Side-chain choices in a nanobody against a BolA-like protein

Target, a BolA-like protein from Kickxellaceae: MVTADEIESLIQTNIGDIHKIQIEDVSGGCGSMFNVMIVSDKFKGLMRLKQHKLVHQALGDKMKELHALTLKLYTEEQYQKTVSESAEAADKSQ

Starting nanobody: EVQLVESGGGLVQAGESLRLSCAASGSLANVDMVGWYRQPPGKQREGVAAIVNDRVINYAESVKGRFAISKANAKNTVYLQMNSLRPEDTAVYYCKVREGFTYYWGQGTQVTVSS

Backbone model:
Amino acid sequence: MVTADEIESLIQTNIGDIHKIQIEDVSGGCGSMFNVMIVSDKFKGLMRLKQHKLVHQALGDKMKELHALTLKLYTEEQYQKTVSESAEAADKSQ
Amino acid sequence: EVQLVESGGGLVQAGESLRLSCAASGSLANVDMVGWYRQPPGKQREGVAAIVNDRVINYAESVKGRFAISKANAKNTVYLQMNSLRPEDTAVYYCKVREGFTYYWGQGTQVTVSS
């Protein structure tokens, strides 16, 4: 059983320069399935496969306890674009 | 807003110890993540240790067993005890905390370990 706090402590330690992180247990509290969103410029210049490897390496042996891990990884610039697009969509729906 | 000031850095010989302090201008009681980070010369900043929700502690593999992070809420201070220092521990050390959705960083303190 893995907790969201354990996942975060590993990310904050082994990736480090975190602008934003969101962790959701989607296994009904069982600690086996997580959605994780991370914003960090540690991802800059890396291909998607390498970004995923960085996170898997950061989690280390805890990966063995997970049934599913869904990752959304962004640089700060990429994340700012998603925020701007969401704000524009919300404004138009008003 | 939280302001952070690191102290306790300096020049030491390999094998010696240092204790870094990170003094916060406000209460750390509502801070749900604290950590220490370091930037070695010519390298990207890397993680050293973190505490999440005052319960879960993690260390980088390179410092495990030698360094200890702690948070003293009564003193509004985060500490890093560094034992058995090595030349590769040479870096500027930064304190980071999170309150809500906002991260706060200190200005850094230099640690230099000579052989």

The site comprises the target's helical D5, E6, E8, S9, L10, Q12, T13 and K42, loop residues G16 to I18, and strand residues H19 to Q22. Numbering is sequential along each chain, with no antibody scheme. All structures and outcomes are computed predictions, untested by experiment. Each candidate makes replacements in the nanobody's parent sequence, the best design so far.

Problem: Y103 in CDR3 hydrogen-bonds to target Q12 and rests against I18 and H19. What does Y103K do?

Solution: The candidate comes out far behind in the prediction, with no reliable pose. A charge may be unwelcome beside the target's nonpolar I18.

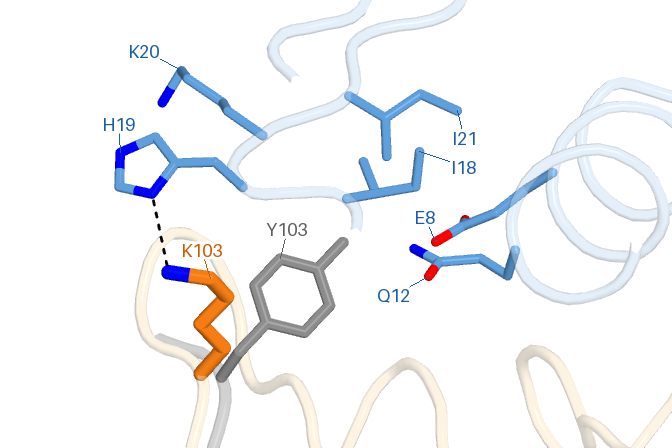
Y103K near target Q12, I18 and H19, with the old side chain gray, the new one orange and target residues blue. Only one of the repeated predictions is pictured each time, with dashes for its possible hydrogen bonds; the text follows the consensus of the predictions, so the two can differ.

Problem: N58 in CDR2 lies against target S9 and L10, and Y103 meets Q12, I18 and H19. How do N58S and Y103W fare together?

Solution: They fall far behind, and the complex is uncertain. Serine may be too short or tryptophan too bulky.

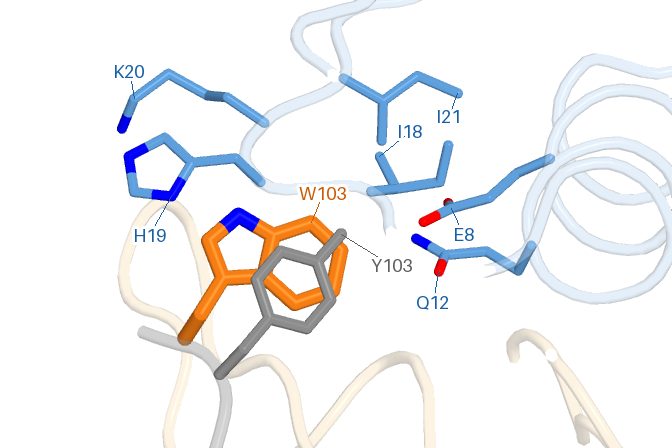
Y103W near target Q12, I18 and H19.

Problem: In CDR2, V52 contacts target D5, E8 and S9, while V56 contacts D5, E6 and S9. What follows from V52S with V56T?

Solution: The prediction puts the pair well behind, without a dependable pose. Hydroxyl groups may substitute poorly for the valines' nonpolar contact with the helix.

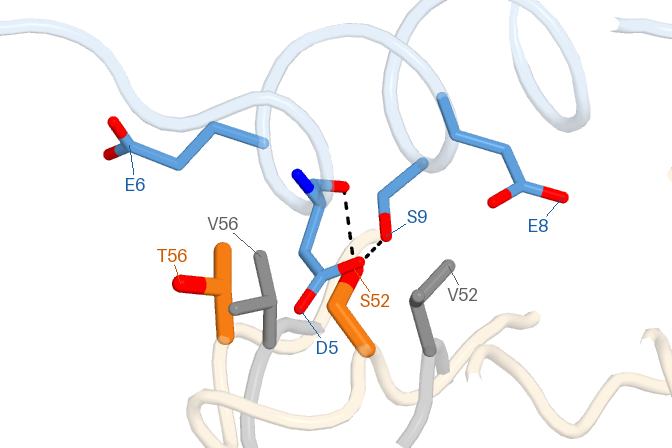
V52S and V56T beside target D5, E6, E8 and S9.

Problem: M33 in CDR1 touches target Q12, which Y103 hydrogen-bonds. Where do M33S and Y103E place the candidate?

Solution: It lands far behind, with no trustworthy pose. Lost packing at 33 or a charge at 103 could be responsible.

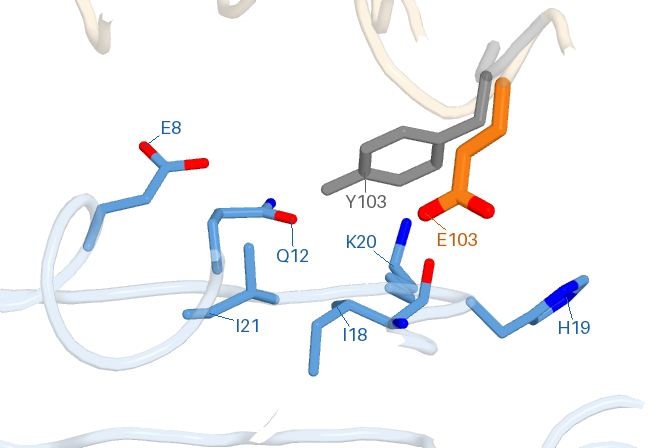
Y103E laid onto the parent's pose, near target Q12, I18 and H19.

Problem: R98 in CDR3 forms a salt bridge with target E8. What is the effect of R98Q?

Solution: It comes out far behind, and docking is uncertain. Neutral glutamine cannot form that salt bridge, which probably helps anchor the nanobody.

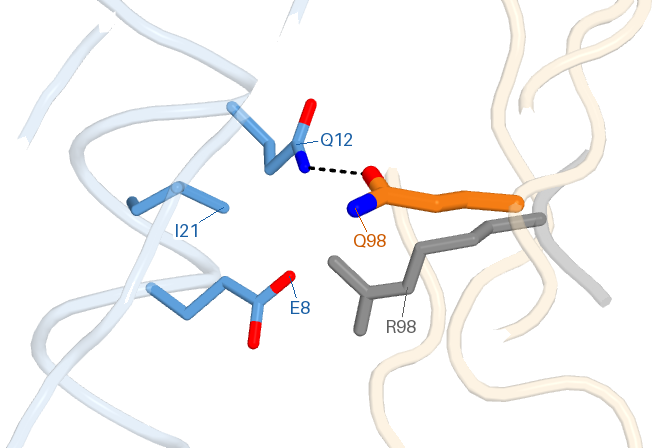
R98Q near target E8, Q12 and I21.

Problem: Y59 in CDR2 grazes target T13, and R98 pairs with E8. How does Y59N with R98H compare?

Solution: This candidate trails by a wide margin and lacks a reliable pose. Histidine, shorter and mostly neutral, probably cannot replace arginine, though Y59N may also contribute.

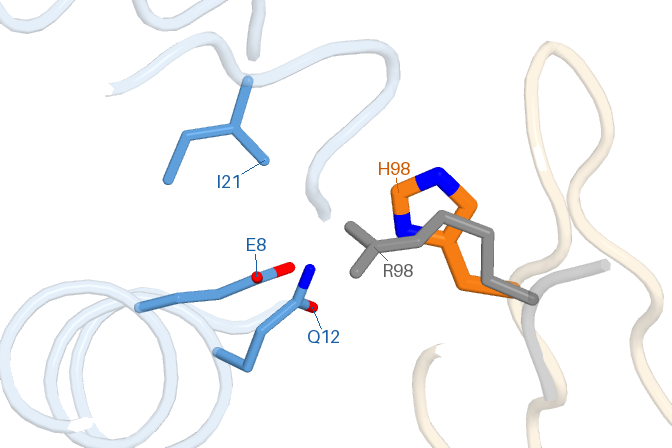
R98H laid onto the parent's pose, near target E8, Q12 and I21.

Problem: A50 in CDR2 lightly touches target S9, Q12 and T13, while N53 hydrogen-bonds to D5. What happens with A50Q and N53Y?

Solution: The pair comes out far behind, with no convincing complex. Either larger side chain might crowd the helix.

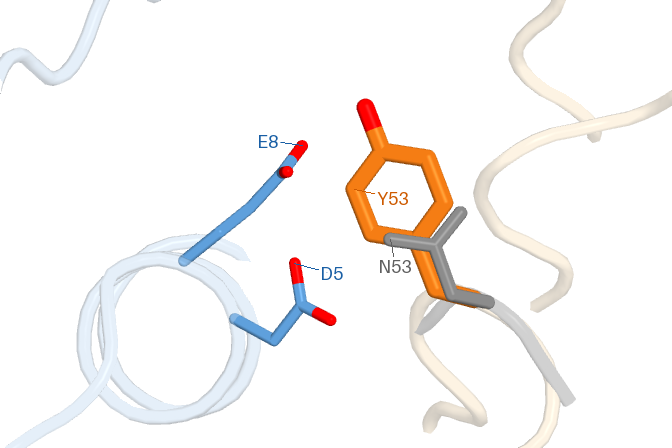
N53Y laid onto the parent's pose, near target D5 and E8.

Problem: N58 rests on target S9 and L10. What does N58Q do by itself?

Solution: It drops far behind and gives no dependable pose. The amide is retained, so the extra length is a plausible cause.

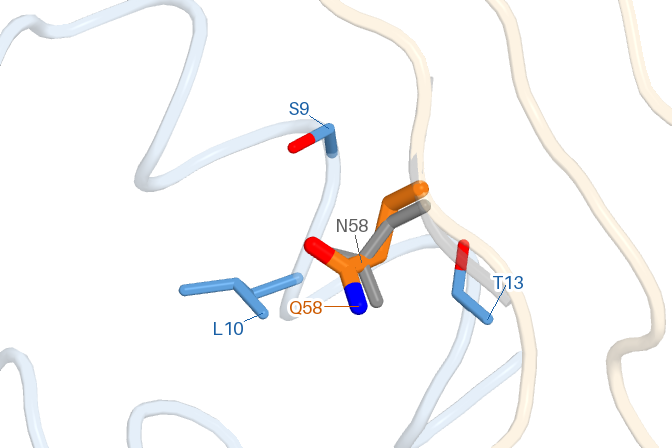
N58Q near target S9, L10 and T13.

Problem: Y59 makes only glancing contact with target T13. How does Y59S fare?

Solution: The prediction leaves it far behind, its pose unsettled. So faint a contact does not explain the loss.

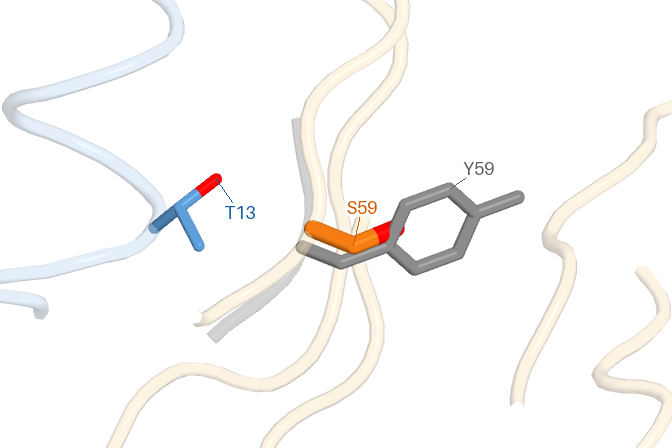
Y59S near target T13.

Problem: N53 hydrogen-bonds to target D5, and V56 contacts D5, E6 and S9. What comes of N53R with V56T?

Solution: The candidate finishes far behind. Yet R53 forms salt bridges with target D5 and E8, and T56 keeps the valine's contacts. Nanobody F101 gains target K20 and Q22, while N58 loses L10. These contacts do not explain the result, so added salt bridges are no guarantee of improvement.

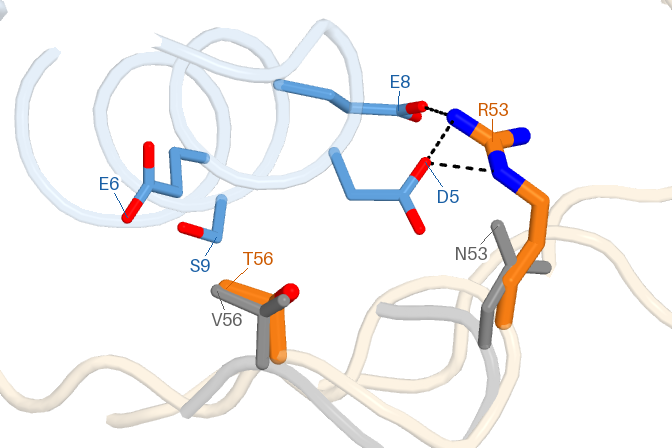
N53R and V56T beside target D5, E6, E8 and S9.

Problem: V52 and V56 together cover target D5, E6, E8 and S9. What do V52T and V56R do?

Solution: They come out far behind, with no reliable pose. Although arginine complements the helix's charge, nonpolar packing may matter more here.

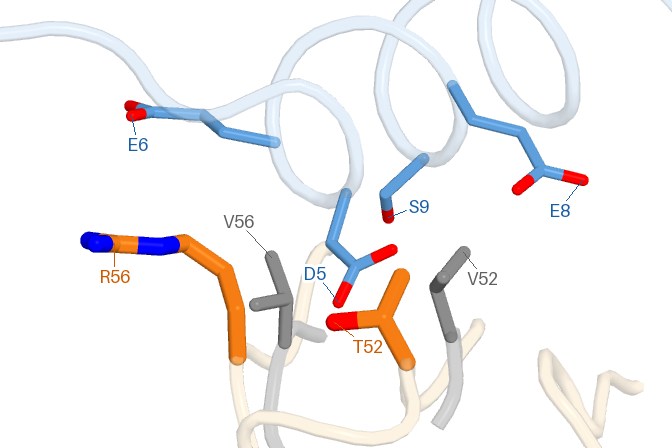
V52T and V56R beside target D5, E6, E8 and S9.

Problem: N53 both touches and hydrogen-bonds to target D5. How does N53H alone compare?

Solution: It is far behind in the prediction. H53 keeps both interactions, and nanobody N58 gains contact with target T13, leaving the loss unexplained. All the replacements tried at 53 are larger than asparagine, so size may count.

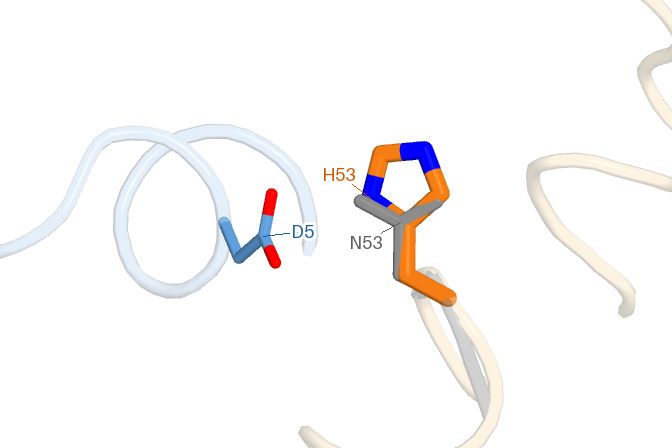
N53H beside target D5.

Problem: Y103 hydrogen-bonds to target Q12 and lies against I18 and H19. What is the effect of Y103M?

Solution: It comes out ahead in the prediction and becomes the parent sequence. M103 keeps the I18 and H19 contacts without the hydrogen bond. Nanobody F101 gains target Q22, and N58 loses L10. A slimmer, uncharged side chain may let CDR3 settle against the strand.

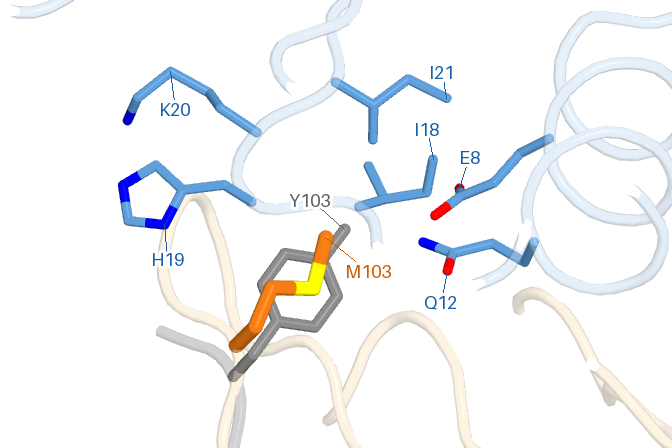
Y103M near target Q12, I18 and H19.

Problem: In the new parent, V52 contacts target D5, E8 and S9, and N58 touches S9. How do V52H and N58T fare?

Solution: Together they fall far behind, with docking uncertain. A ring at 52 or a branched side chain at 58 may fit the helix poorly.

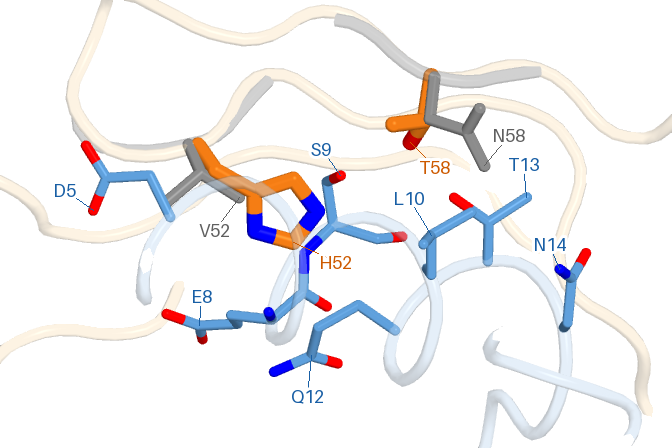
V52H and N58T laid onto the parent's pose, near target D5, E8, S9 and T13.

Problem: M33 lies against target Q12. What does M33L do?

Solution: The candidate comes out far behind. L33 still touches Q12, but nanobody F101 loses target Q22 and M103 loses H19. Methionine's unbranched length may help position CDR3.

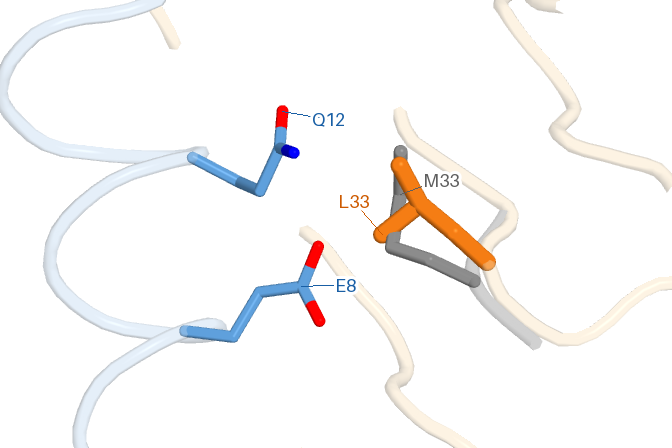
M33L beside target E8 and Q12.

Problem: Y59 just brushes target T13. Where does Y59Q place the candidate?

Solution: It lands far behind, without a trustworthy pose. Contacts again offer no explanation, though tyrosine may support the nanobody's own structure around CDR2.

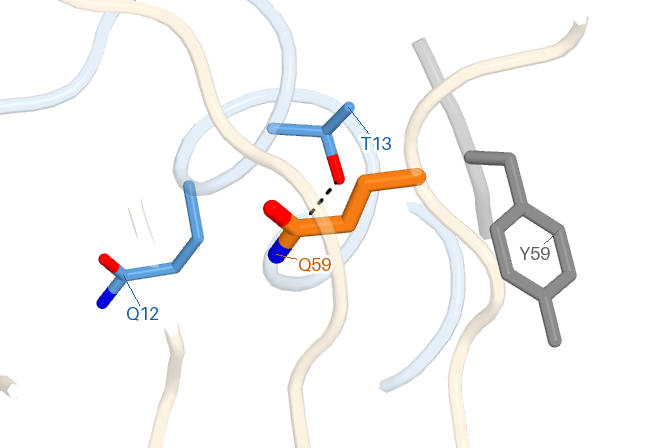
Y59Q near target Q12 and T13.

Problem: A50 grazes target S9, Q12 and T13, and M103 rests on I18 and H19. What follows from A50V with M103A?

Solution: The pair comes out ahead in the prediction, and both replacements are kept. V50 sits against target S9 and Q12. A103 and F101 form backbone-to-backbone hydrogen bonds with target H19 and I21 respectively, and T102 hydrogen-bonds to K20. Valine may fill a gap while alanine lets CDR3 pair with the strand, but neither can be credited alone.

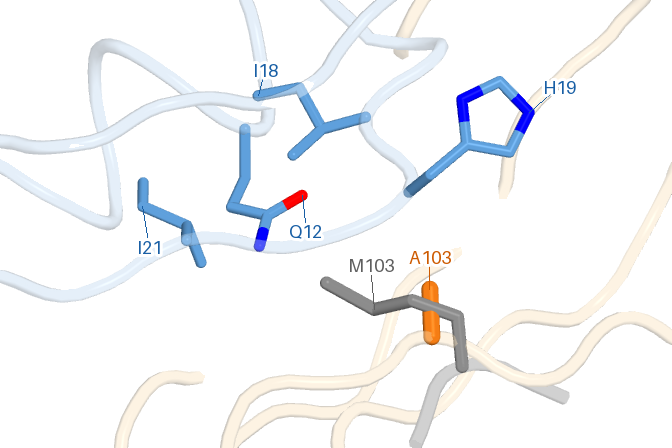
M103A near target Q12, I18, H19 and I21.

This candidate is the best overall, differing from the start by A50V and Y103A, and its interface is predicted with confidence.

Final nanobody: EVQLVESGGGLVQAGESLRLSCAASGSLANVDMVGWYRQPPGKQREGVAVIVNDRVINYAESVKGRFAISKANAKNTVYLQMNSLRPEDTAVYYCKVREGFTAYWGQGTQVTVSS

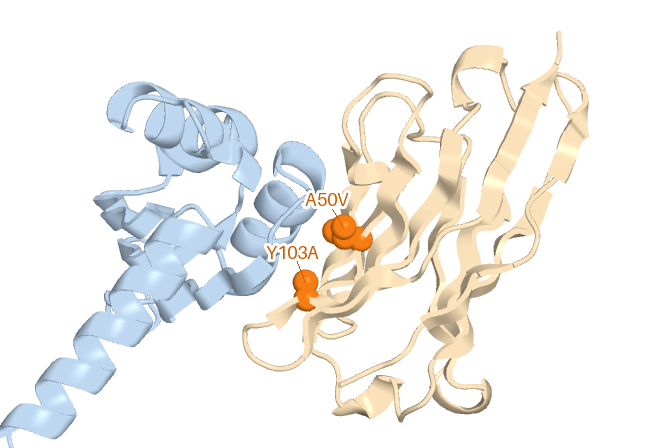
The final complex, with the target pale blue, the nanobody pale orange and the side chains that differ from the start as orange spheres.

Along the target's helix, the predictions favor compact nonpolar side chains at nanobody positions 50, 52 and 56, asparagines at 53 and 58 to hydrogen-bond with target D5 and T13, methionine at 33 against E8 and Q12, and arginine at 98 to pair with E8. Along the target's strand, they favor an uncharged residue smaller than tyrosine at 103, with CDR3 backbone bonds to H19 and I21.

Unvaried nanobody residues also carry the modelled interface. Y37 and K96 hydrogen-bond to target Q12, R45 and R55 form salt bridges with D17 and D5 respectively, and W105 rests on D17.

The predictions argue against charge at 103, larger residues at 53, and replacing M33, N58, Y59 or R98 with the alternatives tried. Polar replacements at 52 and 56, and tryptophan at 103, also look unfavorable, though these appear only in paired changes.